User: My target is a CobQ/CobB/MinD/ParA nucleotide binding domain-containing protein from Pseudomonadota: MARHIAVASPKGGVGKTMIALQLAGAFAARGERVCLVDHDPQGSCLIFGKVAANANIELPFVPTTATVRGFDTYIHDYPPGLADTFGLCRTVVVPTLLDAASYLVHKRGLRHFQELGLRVIPVAQRVRTDRKEQRDLLKHFEDGVVLRDRALYANCYGKGLTVASARGMPYLGLAQSEIERLAQAVDGGGK

The starting design is an 84-residue minibinder: SEKEAFEKIIKLGKENGVDVKKFEERKGEVDLRFTLFDVFGGALKSEEKVTEETLNKFLELGKKVNYTEEELEYMKKIYKWFNN

Here is the predicted structure of the unmutated complex.
Amino acid sequence: MARHIAVASPKGGVGKTMIALQLAGAFAARGERVCLVDHDPQGSCLIFGKVAANANIELPFVPTTATVRGFDTYIHDYPPGLADTFGLCRTVVVPTLLDAASYLVHKRGLRHFQELGLRVIPVAQRVRTDRKEQRDLLKHFEDGVVLRDRALYANCYGKGLTVASARGMPYLGLAQSEIERLAQAVDGGGK
Amino acid sequence: SEKEAFEKIIKLGKENGVDVKKFEERKGEVDLRFTLFDVFGGALKSEEKVTEETLNKFLELGKKVNYTEEELEYMKKIYKWFNN
């Protein structure tokens, strides 16, 4: 039976779509047939598909607007907020930035998703470990996933790539390791 | 039959304020289990409150499209969060 993973956050601007794209790339690199379902009417994942097409890059996963049959793994990119049902998704990846205001909203979102009975995977985004404020907030992510602030994530997006499909970029191996840890976090609760 | 279940899902969605056009456009492409939950979610978000009678109709359709007991309980849990 196919697995379904939601990517959602209580507020926008936290890099949610980037997370969805990178997960889709990572699972596809394992040989899975991956569908990336864009639930946002503005179509941010579909825009990525256009960027790849314009660069003559064949995506290793399929961005769509509906949960079409024929895939092993479905990554669902939901609009920000708390009012969604997430369909039949039982796992939700929840990114946040590490500033005090973002973290407070994030905690409320985590509690909400947990009360719905979802398995929640928190992700700290654009983390700068040279910043004391962020190091202090990272103490709340000991069981979560951390993605550092790396220009190559944005550079990959602009080229129609994920880190799993990119080559010859500085610090690529470190970014790949971060995304692999995220993918493993998704695997580790999968039932 | 799958055709019959789809028609019942669409009818129930329409009766509960759901714009079903996007589901009709993807008929046959999407697993009915997901169509049903998306229609259910739409009904919960609509202007009119979903009644317990309507919830039971969604649960019966859930059984018809092979929802597990866990998925049926999840529908009930979602209902309580939206309507309480």

How does it sit?

Model: All structures and outcomes here are computed predictions, so real binding may differ. The binder's third helix lays F34 against target H4, T67 and L88, and F37 against target T85, G87 and L88. Its fifth helix covers target T85 and L116. Binder E2, K45 and E70 form salt bridges with target R69, D84 and R90, respectively.

User: Binder Y74 hydrogen-bonds to target T85's backbone and contacts target R90 and L118. Tighter or looser after Y74L?

Model: Far looser, by prediction, with no reliable placement. Losing both the ring and its hydroxyl probably removes an anchor.

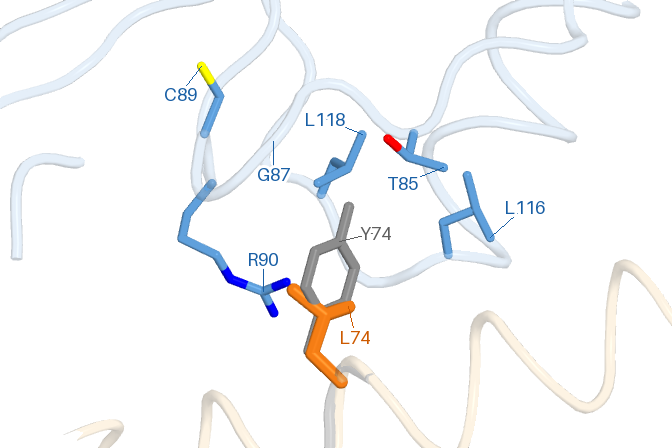
Y74L overlaid on the earlier pose near target T85, R90 and L118, with the old side chain gray, the new orange and target residues blue. Each close-up shows one of several predicted models, with close polar atoms joined by dashes; only those that persist from model to model count as bonds in the text.

User: Binder E29 pairs backbones with target R69, while E71 and F82 touch target L88 and T85, respectively. Where would E29Q+E71Q+F82V move binding?

Model: Downward, the model predicts. Q29 keeps the pairing, Q71 only grazes target L88, and V82 meets target F86. Binder R33 also leaves L88, so thinner coverage there may contribute.

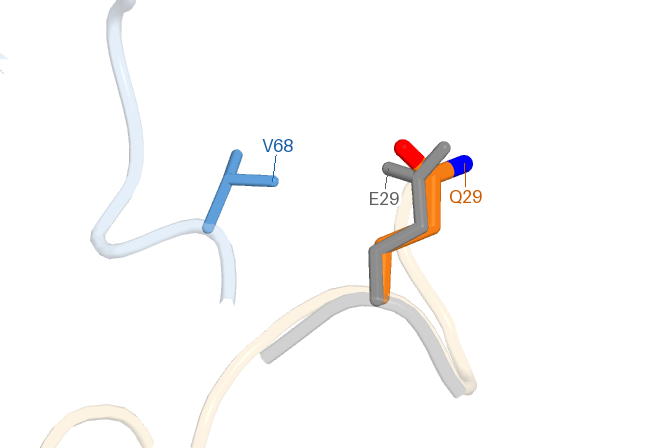
E29Q beside target V68.

User: Binder R26 contacts target T65 and A66, D31 grazes target T67 and R69, and R33 meets target L88. Does R26V+D31M+R33F bind more tightly or loosely than the parent sequence?

Model: Much more loosely in the prediction, without a dependable binding position. Losing R26's hydrogen bond to target T65 is one possible cause.

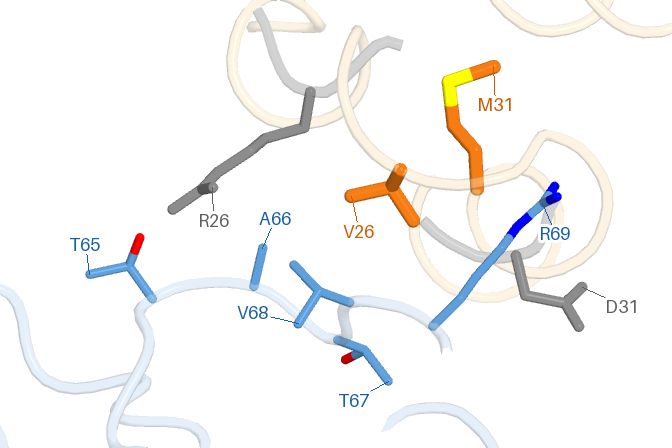
R26V+D31M overlaid on the earlier pose along target T65 to R69.

User: Binder F37 covers target T85, G87 and L88; K21 and L55 make no lasting contact. Tighter or looser after K21S+F37M+L55F?

Model: Far tighter, as computed, and this becomes the parent sequence. M37 covers the same residues, S21 and F55 stay off the interface, and binder K22, F23 and R26 gain contacts with target T65, A66 and V68. Flexible methionine may fit better, though this variant cannot apportion credit.

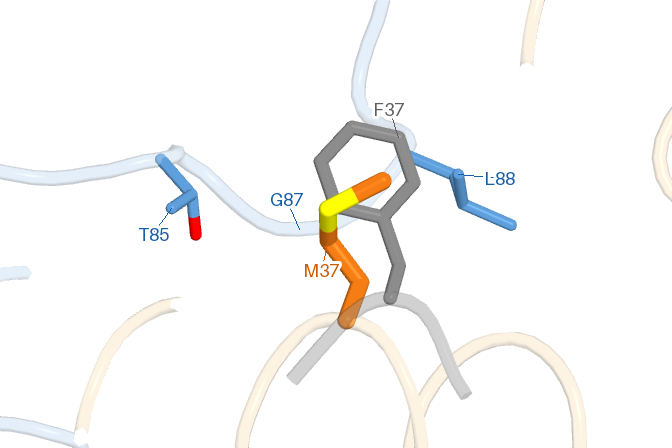
F37M against target T85, G87 and L88.

User: Binder L32 has no consistent target partner. If the parent sequence acquires L32P, which way does binding go?

Model: Upward, by prediction, so L32P is carried forward. P32 just brushes target R69. Binder Y74 and I78 gain packing against target T85 and L116, while M37 leaves target L88 and G28 and V30 lose their bonds to target R69. Proline may steady the start of the third helix.

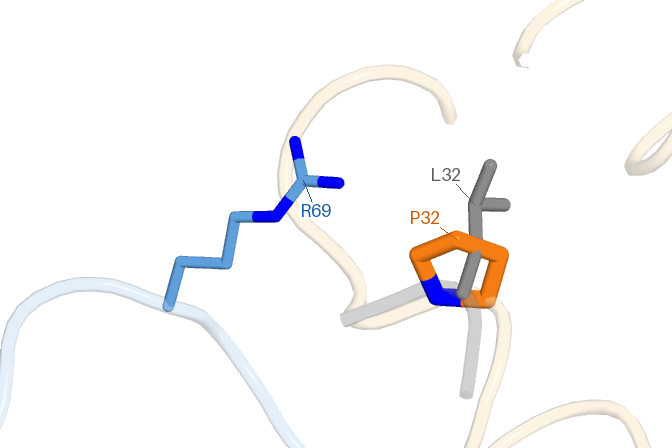
L32P near target R69.

User: Binder M37 now touches target T85 and G87. Does the M37F reversion bind more tightly or loosely?

Model: More loosely, as modelled. F37 adds target L88, but binder Y74 loses packing against target T85, and W81 against target L82 and A83. The rigid ring may unsettle the fifth helix.

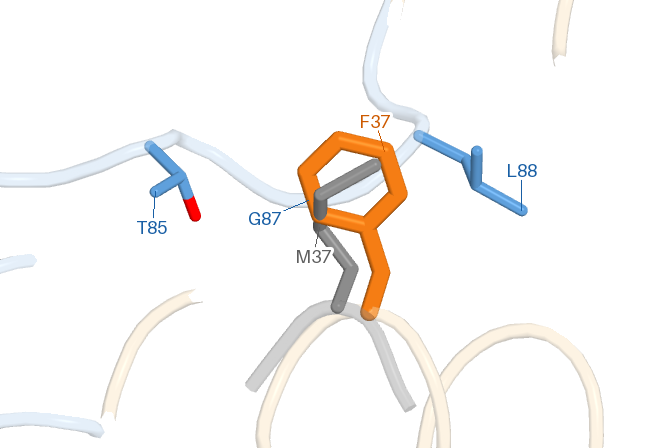
M37F against target T85, G87 and L88.

User: Binder K22, F23 and Y67 touch target T65, A66 and L88, respectively. Tighter or looser after K22D+F23Y+Y67W?

Model: Looser is the prediction. All keep their partners, and D22 hydrogen-bonds to target T65, so the contacts don't explain the decline.

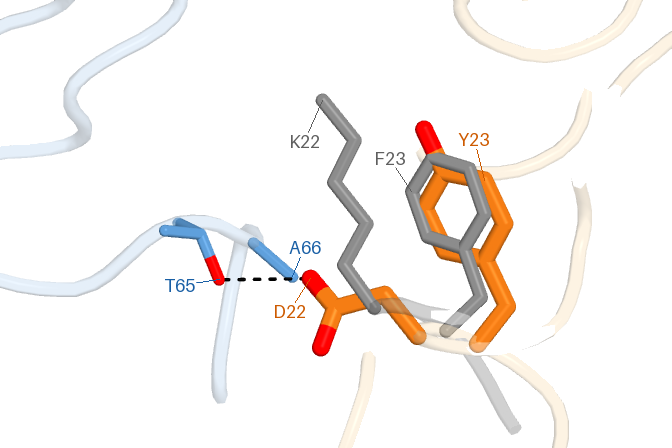
K22D+F23Y beside target T65 and A66.

User: Binder P32 and D38 only skim the target, while Y74 holds target T85 and L116. Where would P32E+D38N+Y74T take binding?

Model: Sharply downward in the model, which finds no convincing arrangement. Threonine probably lacks tyrosine's reach, and losing the proline may add to the cost.

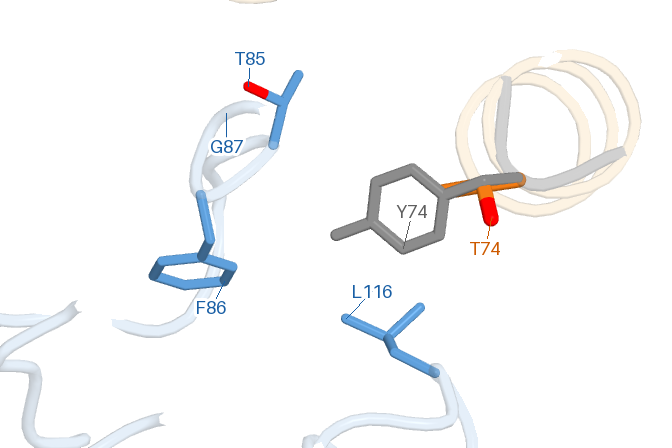
Y74T overlaid on the earlier pose near target T85 and L116.

User: Binder K22 meets target T65, R33 meets target L88, and F34 nestles among target H4, T67, H76, G87 and L88. Does K22Y+R33Y+F34I bind more tightly or loosely?

Model: Far more loosely, by prediction, and its placement is uncertain. Branched isoleucine may fill the ring's pocket poorly, but its effect isn't isolated.

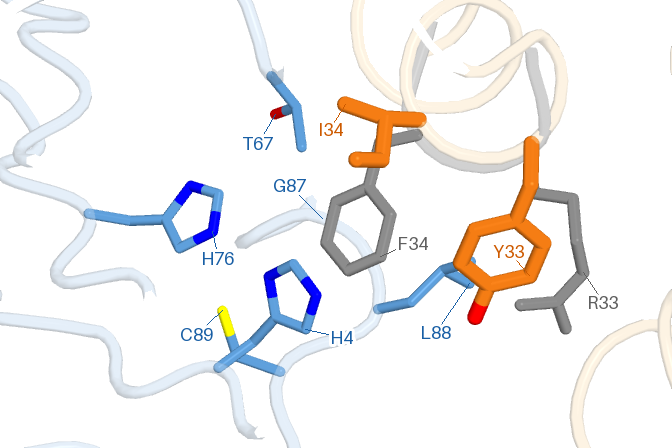
R33Y+F34I overlaid on the earlier pose near target H4, H76 and L88.

User: Tighter or looser with just F34L in that pocket?

Model: Looser, as computed. L34 retains target H4, T67 and L88 but loses H76 and G87, suggesting that leucine underfills the site.

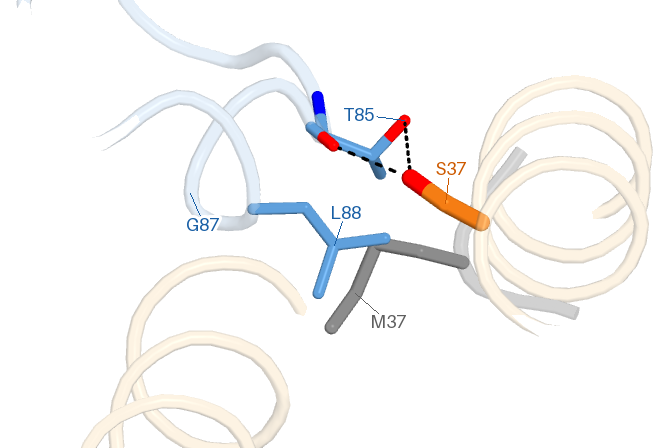
M37S beside target T85, G87 and L88.

User: Binder M37 rests on target T85 and G87. Suppose the parent sequence acquires M37S instead: which way does binding move?

Model: Downward, the model expects. S37 hydrogen-bonds to target T85 and touches target L88, but binder Y74 loses its bond to T85 and I78 its packing there. The new polar contacts apparently don't compensate.

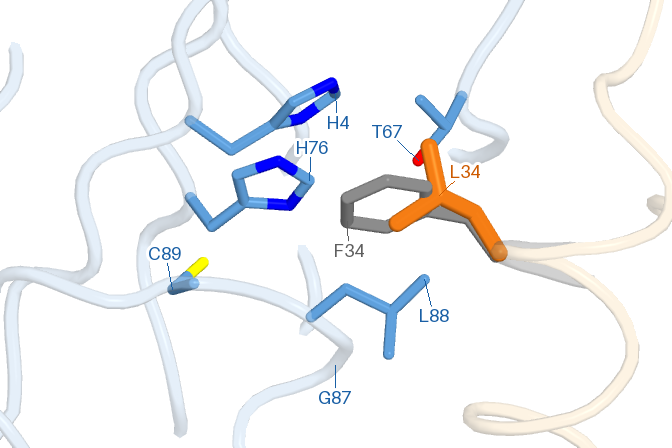
F34L among target H4, T67, H76 and L88.

User: Binder F34 fills its pocket, K45 forms a salt bridge with target D84, and E71 touches target L88. Does F34L+K45M+E71L bind more tightly or loosely?

Model: Much more loosely in the prediction, with no trustworthy placement. The drop exceeds that of F34L alone, perhaps because methionine cannot keep the salt bridge.

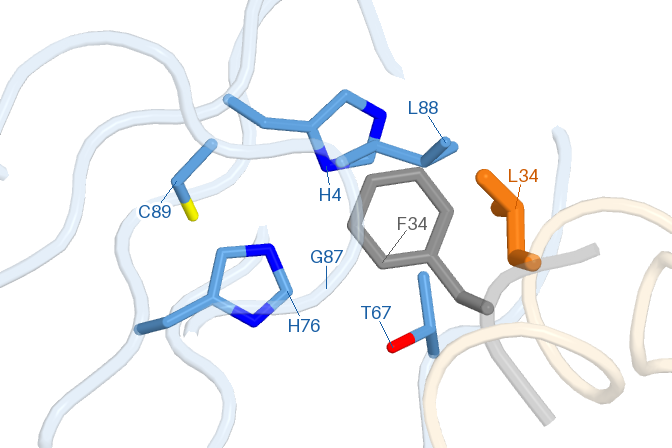
F34L near target H4, H76, G87 and L88.

User: Binder K22 touches target T65, D31 pairs backbones with target T67, and F82 covers target A83 and D84. Tighter or looser after K22H+D31W+F82E?

Model: Far looser, as modelled. H22 and W31 keep those contacts and W31 adds target R69, but E82 retains only target A83, which binder W81 loses. Repulsion between E82 and target D84 may contribute.

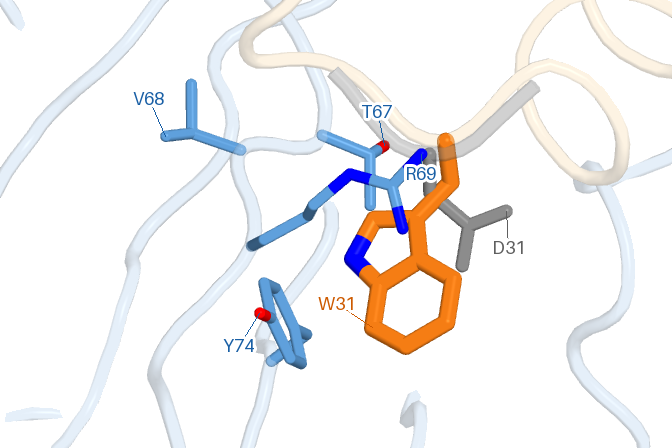
D31W beside target T67, V68 and R69.

User: Binder P32 brushes target R69, F34 occupies its pocket, and W81 contacts target L82, A83 and H112. Where would P32Y+F34Y+W81Y move binding?

Model: Downward, by prediction. Y32 has no stable partner, Y34 adds hydrogen bonds to target H76 and Y78, and Y81 bonds to target H112 and E115. Binder M37 and Y74 lose packing against target T85, which may outweigh those bonds.

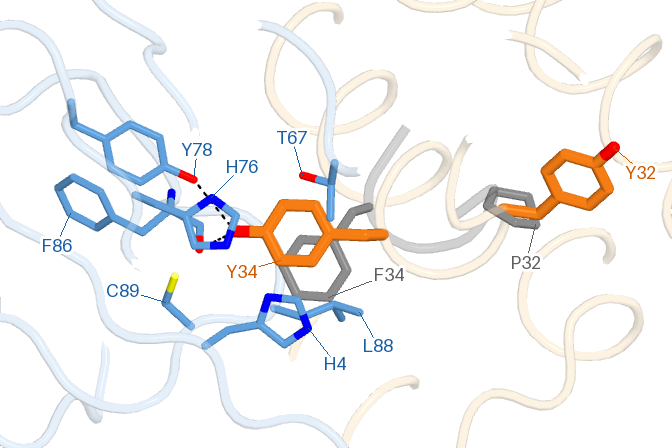
P32Y+F34Y with target H4, H76 and Y78.

User: Binder Y74 bonds to target T85's backbone and leans on target T85 and L116. Does Y74E bind more tightly or loosely?

Model: More loosely, as computed. E74 trades those contacts for a salt bridge with target R90, and binder I78 leaves target L116. A charge pair seems a poor replacement for tyrosine's fit.

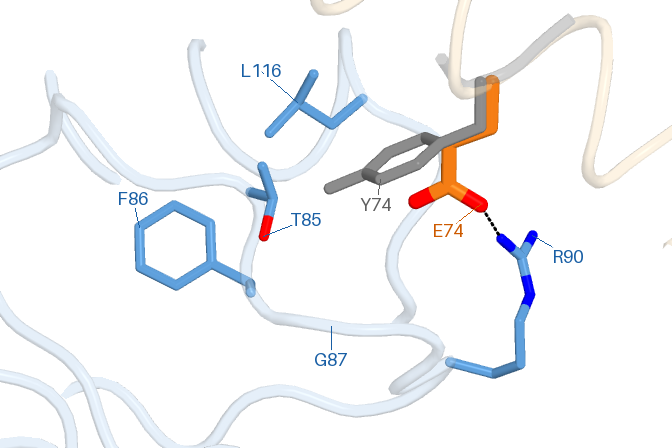
Y74E near target T85, R90 and L116.

User: Binder G41 grazes target T85, Y74 holds target T85 and L116, and F82 covers target A83 and D84. Tighter or looser after G41S+Y74L+F82K?

Model: Looser, the model predicts. S41 still grazes target T85, L74 shifts to target R90, and K82 bonds to target A83's backbone. The lost tyrosine is again a plausible cause.

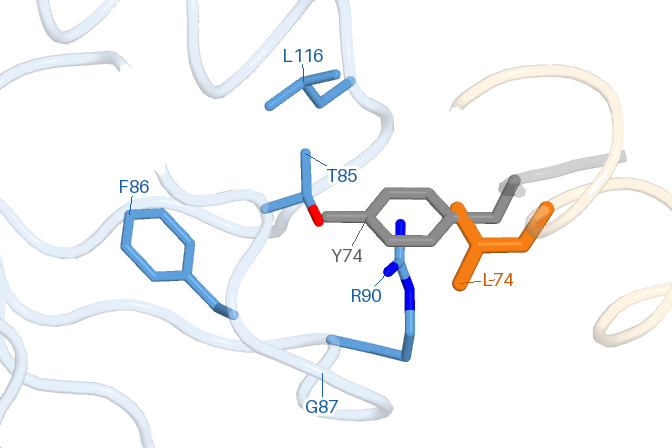
Y74L near target T85, R90 and L116.

User: Binder R26 touches target V68, E29 pairs backbones with target R69, and M37 meets target T85 and G87. Where would R26N+E29K+M37F take binding?

Model: Downward, by prediction. Those contacts persist and F37 adds target L88, but binder Y74 loses packing against target T85. That echoes M37F alone, suggesting the ring contributes.

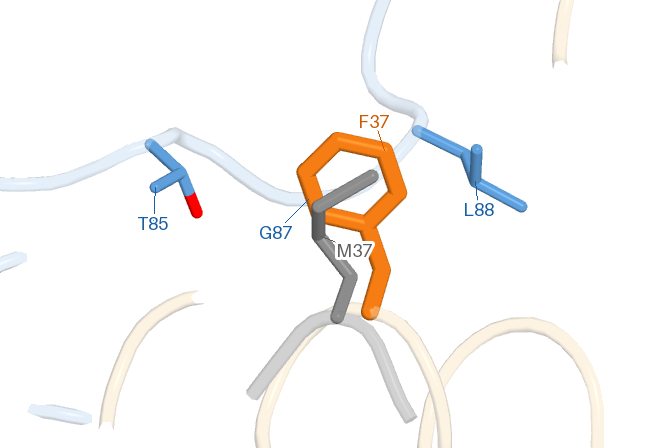
M37F beside target T85, G87 and L88.

User: Which design is best overall?

Model: The one carrying K21S+L32P+F37M+L55F, which has a confidently modelled interface and is predicted to bind far better than the start: SEKEAFEKIIKLGKENGVDVSKFEERKGEVDPRFTLMDVFGGALKSEEKVTEETFNKFLELGKKVNYTEEELEYMKKIYKWFNN

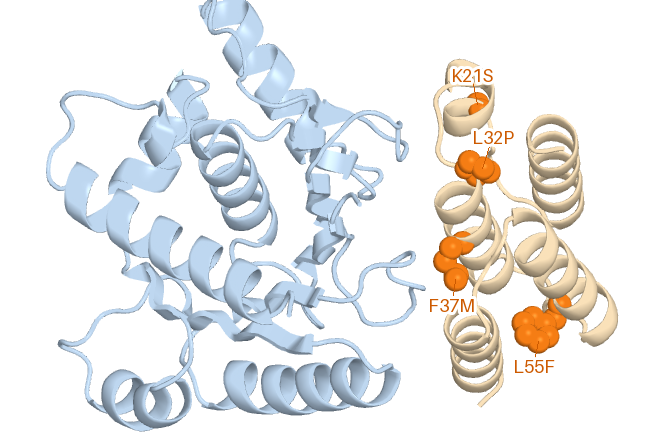
The final complex, with the target pale blue, the binder pale orange and side chains that differ from the start as orange spheres.

User: What does this target want from a binder?

Model: The predictions favor phenylalanine at binder position 34, in the pocket by target H4 and H76, and flexible methionine at 37, over target T85 and G87. They favor tyrosine at 74, combining packing with a bond to target T85's backbone, and proline at 32, probably for shape.

Around that core, the best model places binder W81 and F82 over target L82 to D84, pairs binder K45 with target D84, and bonds the backbone at binder 29 and 31 to target R69 and T67. These positions change only in combinations, so their individual needs are less certain.

The predictions argue against leucine at 34, phenylalanine or serine at 37, and shorter side chains at 74. Extra hydrogen bonds or a new salt bridge do not appear to repay lost packing around target T85.